Tuning a minibinder against the protein component of ribonuclease P

The target is the protein component of bacterial ribonuclease P, the enzyme that trims the 5′ leader from precursor tRNAs.

Target sequence: MLPREKRLSKSKDIKNILKNGKRVSMNGMSLYVLEGRGRIGFITTRGFKNAVCRNRARRRVRGAFESEKISLDNYDLLFVIRPEVSNLDFSEIQETVRGLISDVKNR

Starting design: VRRRRIYALAPISSPNPSDDEIHESLLYVMNLIDNGNYGEGFAESEEEGEEMFRIAEEENGMFFDIEIEDD

This 71-residue binder meets a surface rich in arginine and lysine. Its first helix lies against the target's Ser11 to Lys19 stretch, with the binder's Leu26 and Met30 against the target's Leu18. Its second strand pairs backbones with the target at Thr44, Arg46 and Ser9, while its second helix reaches the target's Arg46 to Asn50 loop and Arg54.

All structures and binding effects here are computed, and however believable, they are not measurements. Each design is made from, and compared with, the best one so far, called the reference.

1. Phe53Met/Gly61Leu ranks far higher than the start and becomes the reference. In the second helix, methionine keeps the phenylalanine's contacts with the target's Phe48 and Asn50 but gives up Lys49. Loop residue 61 keeps its backbone hydrogen bond to the target's Arg46. The binder's Glu50 now engages the target's Asn50 and Ala51, and its Met62 reaches the target's Thr45. The region may be settling more snugly, though neither change can take the credit alone.

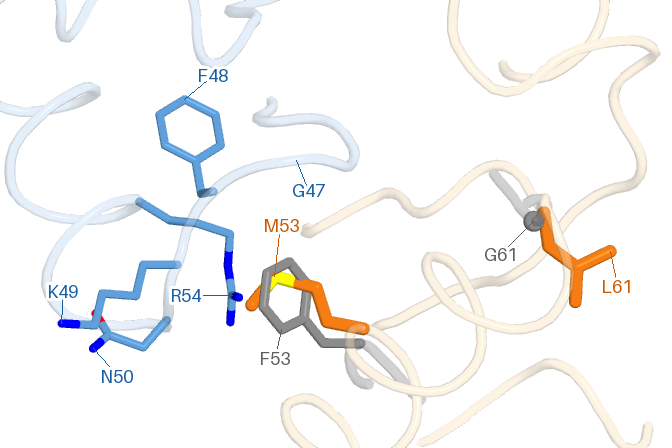
Phe53Met/Gly61Leu near the target's Phe48, Lys49, Asn50 and Arg54, with old side chains in gray, new ones in orange and target residues in blue. Only one of the repeated predictions is pictured each time, with dashes for its possible hydrogen bonds; some don't hold up in repeat predictions, and the text doesn't count them.

2. Glu50Leu/Asn60Phe is predicted to bind much worse. The binder's Glu50, in the second helix, forms a salt bridge with the target's Arg54 and a hydrogen bond to the backbone of the target's Ala51. Leucine can make neither and finds no lasting contact. Loop residue 60 only grazes the target's Arg46 before and after, so losing the glutamate is the likelier cause.

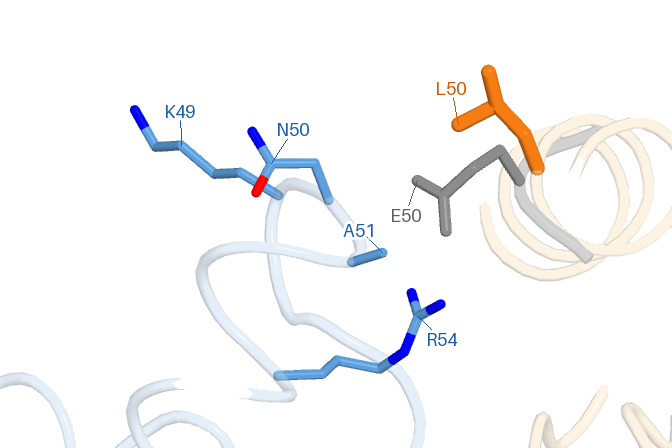
Glu50Leu with the target's Asn50, Ala51 and Arg54.

3. His23Phe/Leu26Phe brings a large predicted loss. Both positions are in the first helix. Phe23 still rests against the target's Leu18 and Tyr32 but lacks the histidine's hydrogen bond to Tyr32. Phe26 keeps the leucine's partners on the target, Leu18 and Ile43, and adds Ile14, Leu78 and Val80. Yet the binder's Phe64 loses the target's Ile43, which suggests that the larger ring crowds this hydrophobic patch.

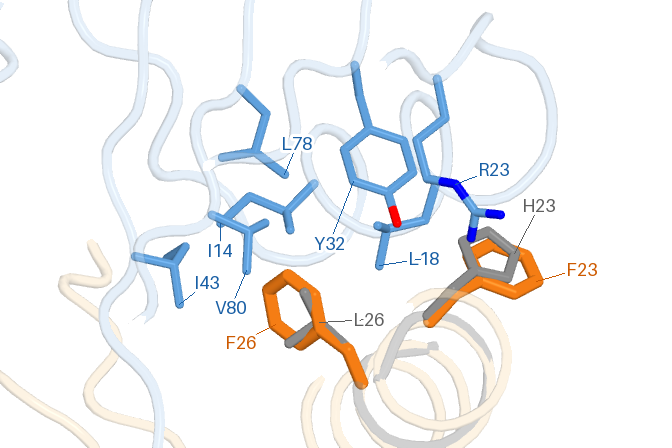
His23Phe/Leu26Phe among the target's Ile14, Leu18, Tyr32, Ile43, Leu78 and Val80.

4. Pro15Val/His23Phe ranks about level with the reference, which stays in place. Loop residue 15 bonds to the target's Arg46 through its backbone, and valine does this too. Phe23 again drops the hydrogen bond to the target's Tyr32, and the binder's Glu57 loses its salt bridge to Arg46. Since His23Phe passes here, Leu26Phe is the stronger suspect in design 3.

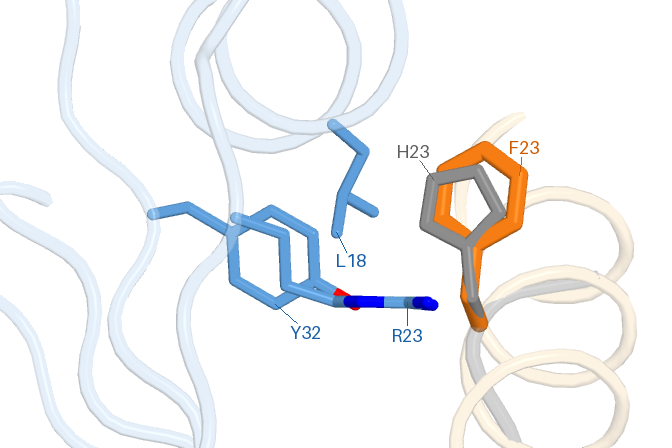
His23Phe beside the target's Leu18, Arg23 and Tyr32.

5. Glu50Arg/Glu57Lys is a poorer predicted binder. Two acids in the second helix become bases, and neither holds a contact. Position 50 loses its links to the target's Asn50, Ala51 and Arg54, while position 57 loses a salt bridge to the target's Arg46 and a hydrogen bond to the Gly47 backbone. Positive charges probably suit this basic surface badly, but the pair does not show which matters more.

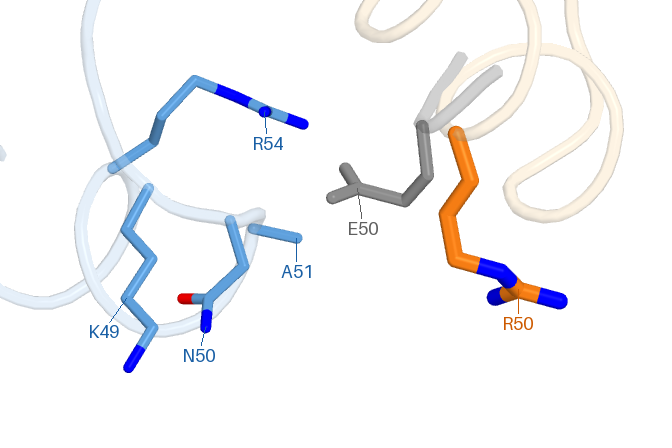
Glu50Arg near the target's Lys49, Asn50, Ala51 and Arg54.

6. Ile12Thr/Met53Gln makes no clear predicted difference and is not kept. The binder's loop residue 12 stops touching the target's Arg46. Gln53 trades the methionine's packing against the target's Phe48 and Asn50 for hydrogen bonds to Arg54 and the Phe48 backbone. Those bonds may offset the lost packing, so position 53 seems open to polar side chains too.

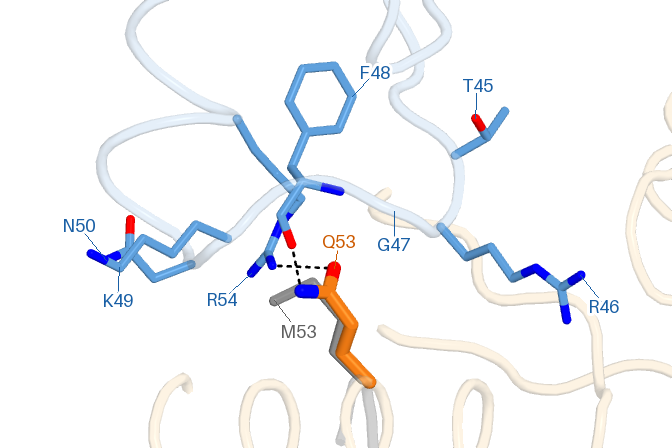
Met53Gln with the target's Phe48, Asn50 and Arg54.

7. Val1Gln/Glu51Ala ranks higher, and both changes enter the reference. At the start of the first strand, valine leans against the target's Arg4, whereas glutamine hydrogen-bonds to it. The binder's position 51 has no persistent target contact either way, though alanine generally favors a helix like the one it sits in. Either change could be responsible.

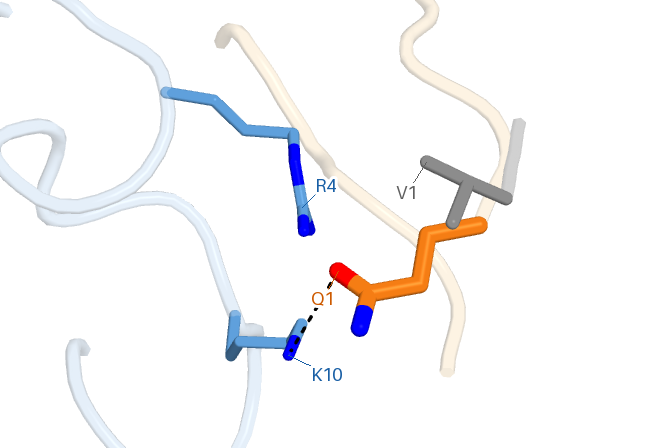
Val1Gln near the target's Arg4 and Lys10.

8. Phe63Gln is predicted to be very damaging. This second-strand residue keeps its backbone pairing and its contact with the target's Arg46, but no longer reaches Arg54. The binder's Glu50 also slips away from the target's Asn50. An aromatic ring offers arginine side chains a broad, flat surface, and glutamine appears to be a poor substitute between these two.

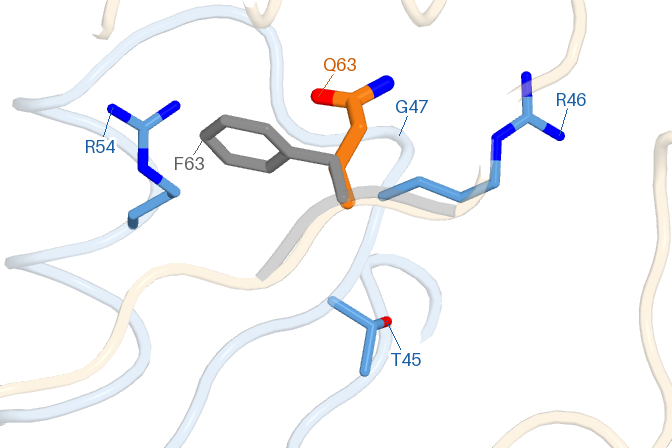
Phe63Gln with the target's Thr45, Arg46 and Arg54.

9. With Leu26Tyr, the design ranks far lower. Like phenylalanine, tyrosine extends beyond the target's Leu18 and Ile43 to Ile14, Leu78 and Val80. Farther along the first helix, the binder's Asp34 loses its hydrogen bond to the backbone of the target's Lys12. The ring probably disturbs the seating of the helix, and its hydroxyl finds no bonding partner among these greasy residues.

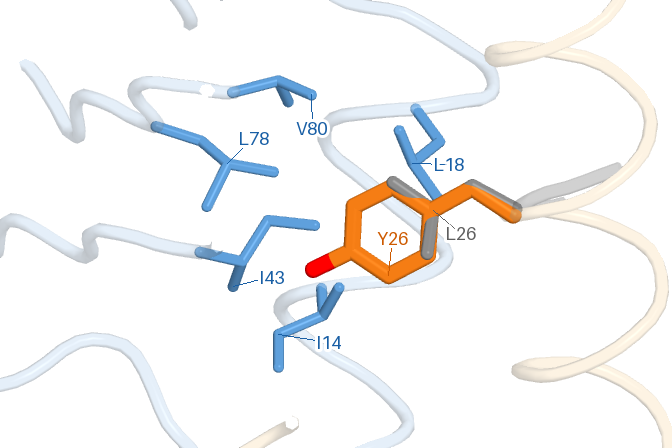
Leu26Tyr among the target's Ile14, Leu18, Ile43, Leu78 and Val80.

10. Leu26Ile is a predicted loss. Isoleucine keeps the target's Leu18 but swaps Ile43 for Val80, and the binder's Asp34 loosens its hold on the target's Ser11 and Lys12. The two side chains are the same size, so shape seems to matter too: isoleucine branches closer to the backbone and fills the space differently.

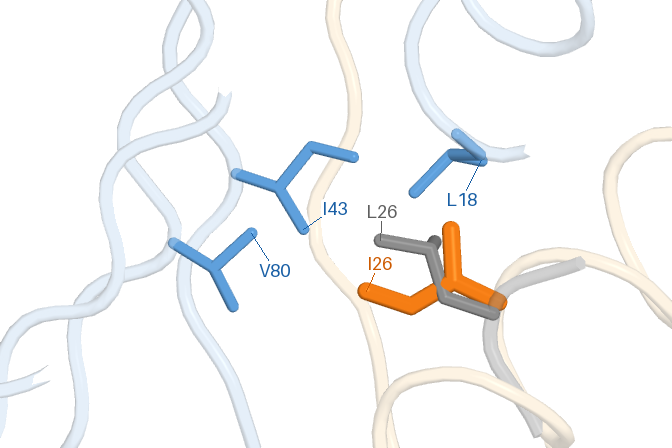
Leu26Ile beside the target's Leu18, Ile43 and Val80.

11. Met30Leu/Ala51Pro is predicted to bind worse. In the first helix, Leu30 still touches the target's Ser11, Ile14 and Lys15 but misses Leu18, which the longer methionine reaches. The binder's Asp34 again loses contacts with the target's Ser11 and Lys12. Pro51 makes no stable target contact but could distort the second helix, so both changes are plausible causes.

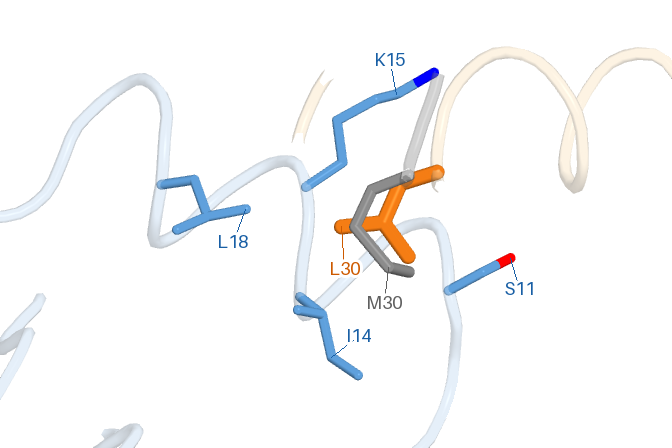
Met30Leu with the target's Ser11, Ile14, Lys15 and Leu18.

12. Glu57Lys/Asp65Glu is predicted to be tolerated, with no gain to carry forward. Lys57 again gives up the target's Arg46 and Gly47. In the second strand, Glu65 preserves the aspartate's backbone pairing with the target's Thr44 and its salt bridges to Arg54 and Arg58. Unless the two changes cancel out, the acid at 57 is dispensable, which points to Glu50Arg as the problem in design 5.

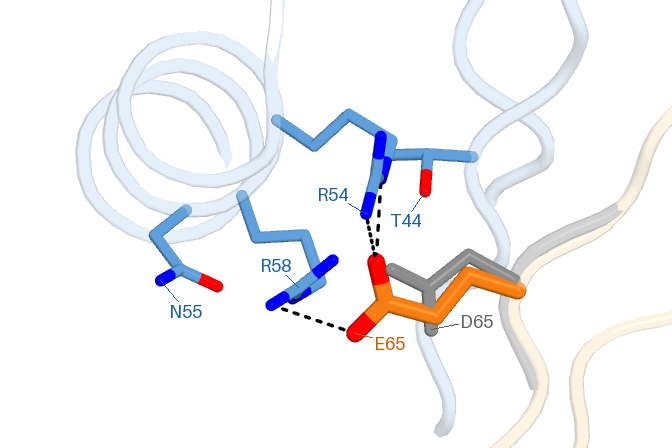
Asp65Glu with the target's Thr44, Arg54 and Arg58.

13. Asp65Asn ranks lower. Asparagine is nearly the same shape as aspartate and keeps the backbone pairing with the target's Thr44, but it is uncharged. The salt bridges to the target's Arg54 and Arg58 disappear, along with the packing against Arg54. Read alongside design 12, this suggests that charge matters more here than exact length.

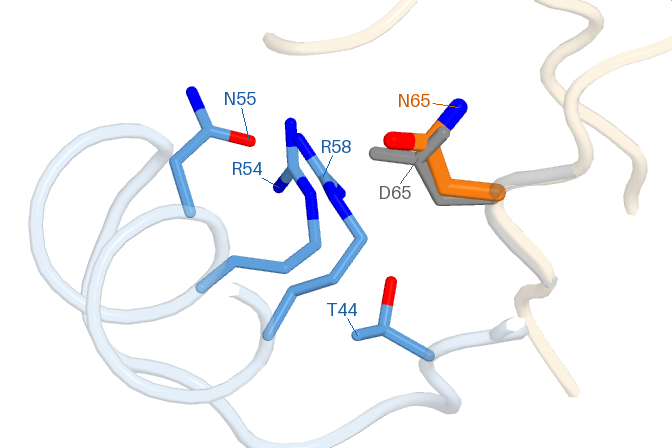
Asp65Asn near the target's Thr44, Arg54 and Arg58.

14. Glu50Lys/Asp70Asn makes for a poorer predicted binder. Lys50 loses the glutamate's contacts with the target's Asn50, Ala51 and Arg54. Near the end of the second strand, residue 70 merely brushes the target's Lys10 in either form. Although Glu50 has not been changed alone, each design replacing it ranks lower, consistent with a need for an acid facing the target's Arg54.

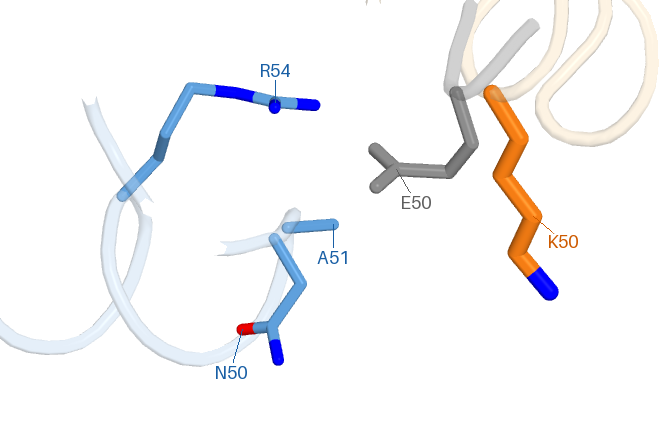
Glu50Lys beside the target's Asn50, Ala51 and Arg54.

15. Ala56Gly/Glu69Asp leaves the ranking essentially unchanged, and the reference stands. In the second helix, Gly56 makes a backbone hydrogen bond to the target's Arg46, which alanine only skims. In the second strand, Asp69 keeps the backbone pairing and hydrogen bond with the target's Ser9, loses Lys10, and moves its salt bridge from Arg4 to Arg7. With several basic residues nearby, either acid can apparently find a partner.

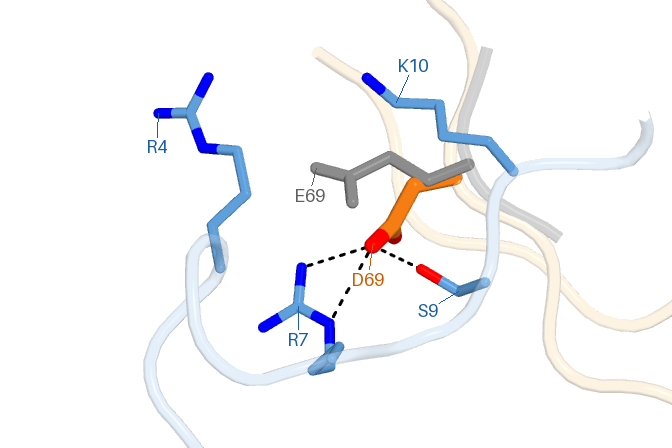
Glu69Asp among the target's Arg4, Arg7, Ser9 and Lys10.

16. Glu57Lys/Phe63Trp is predicted to be damaging. Lys57 keeps only a faint contact with the target's Arg46. Trp63 retains Arg46 but, like glutamine, loses the target's Arg54, and the binder's Glu50 loses its hydrogen bond to the target's Ala51. Because Glu57Lys passes in design 12, tryptophan is the likelier cause. Being aromatic seems insufficient without phenylalanine's fit.

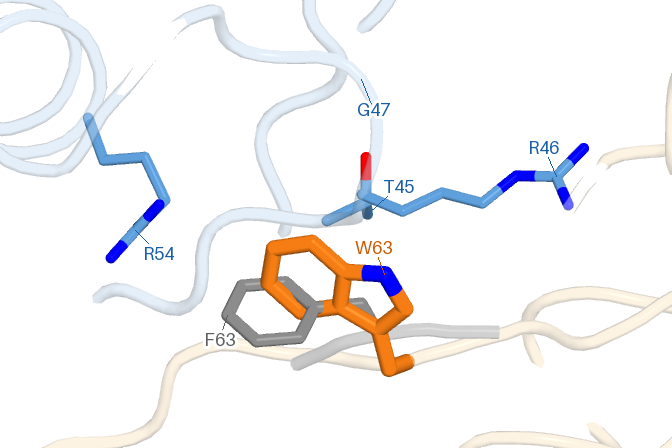
Phe63Trp with the target's Thr45, Arg46 and Arg54.

17. Glu57Asp is neutral in the predictions and is set aside. The shorter acid keeps the salt bridge to the target's Arg46 but drops the hydrogen bond to the Gly47 backbone. That bond appears to contribute little, which fits the tolerance of this position in design 12.

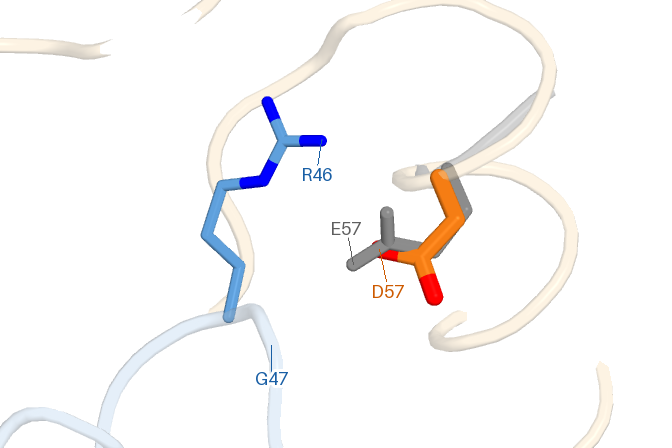
Glu57Asp beside the target's Arg46 and Gly47.

18. Glu40Pro yields a predicted gain and joins the reference. This loop position has no sustained target contact as either residue. The binder's Pro15 picks up a backbone hydrogen bond to the target's Arg46 and its Gln1 loses the bond to the target's Arg4, but both shifts also occur in designs that do not improve. The contacts leave the gain unexplained, though proline may stiffen the loop.

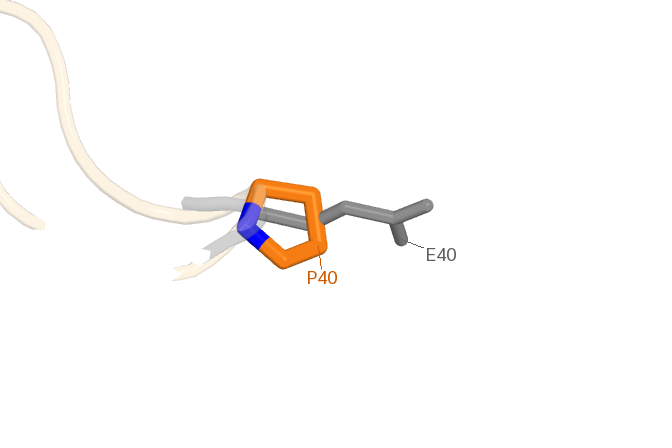
Glu40Pro, with no target residue close enough to be drawn.

19. Leu26Phe/Asp65Gln ranks lower. Phe26 again spreads to the target's Ile14, Leu78 and Val80, while the binder's Ile33 and Asp34 lose their packing against the target's Ser11. Gln65 still pairs with the target's Thr44 but replaces the salt bridges to Arg54 and Arg58 with hydrogen bonds to Arg54 and Asn55. Earlier designs cast suspicion on both changes, and their shares cannot be separated.

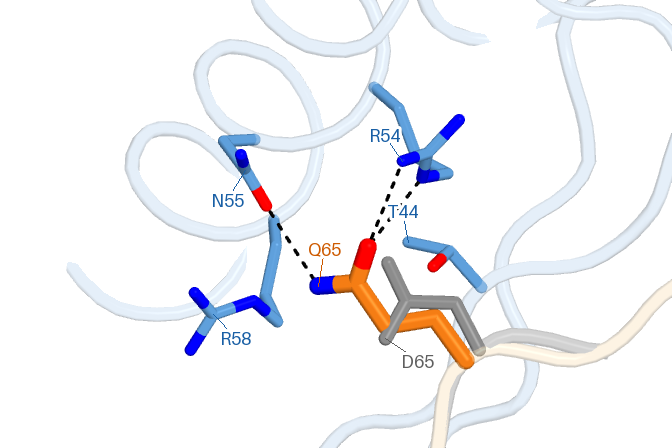
Asp65Gln with the target's Thr44, Arg54, Asn55 and Arg58.

The best overall is design 18, which carries Val1Gln/Glu40Pro/Glu51Ala/Phe53Met/Gly61Leu. It is a far better predicted binder than the start, and its interface is modelled with confidence.

Final design: QRRRRIYALAPISSPNPSDDEIHESLLYVMNLIDNGNYGPGFAESEEEGEAMMRIAEEENLMFFDIEIEDD

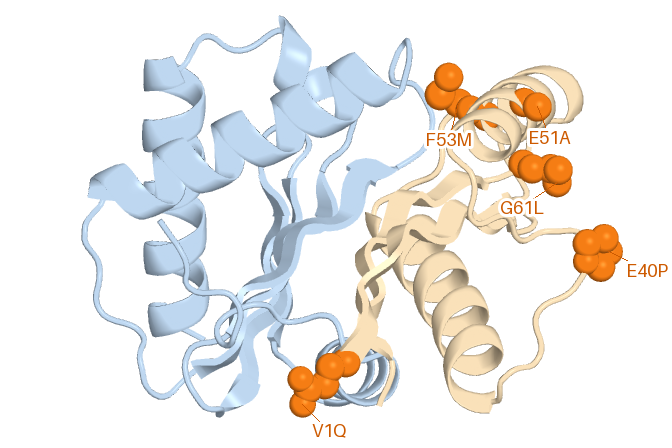
The final complex, with the target in pale blue, the binder in pale orange and the side chains that differ from the start as orange spheres.

So what does this target want? The predictions favor a binder that fits its hydrophobic patch closely and meets its arginines with well-placed acids. In the first helix, they favor leucine at 26, against the target's Leu18 and Ile43, and more tentatively methionine at 30. The binder's Asp19, Asp20 and Asp34 supply salt bridges around this patch, though they are never varied.

Around the target's Arg54, the predictions favor glutamate at binder position 50, phenylalanine at 63 and either acid at 65, which also reaches the target's Arg58. The backbones of binder residues 63, 65 and 69 hold the second strand against the target. Positions 15, 23, 53, 56, 57 and 69 look more forgiving, mostly on the evidence of paired changes. The gains come from Phe53Met with Gly61Leu, Val1Gln with Glu51Ala, and proline in the loop at 40, all of which leave the central side chains intact.

The changes to avoid, by these predictions, are an aromatic ring or isoleucine at 26, a hydrophobic or basic residue at 50, glutamine or tryptophan at 63, and a neutral amide at 65. As position 26 shows, touching more of the target need not improve predicted binding.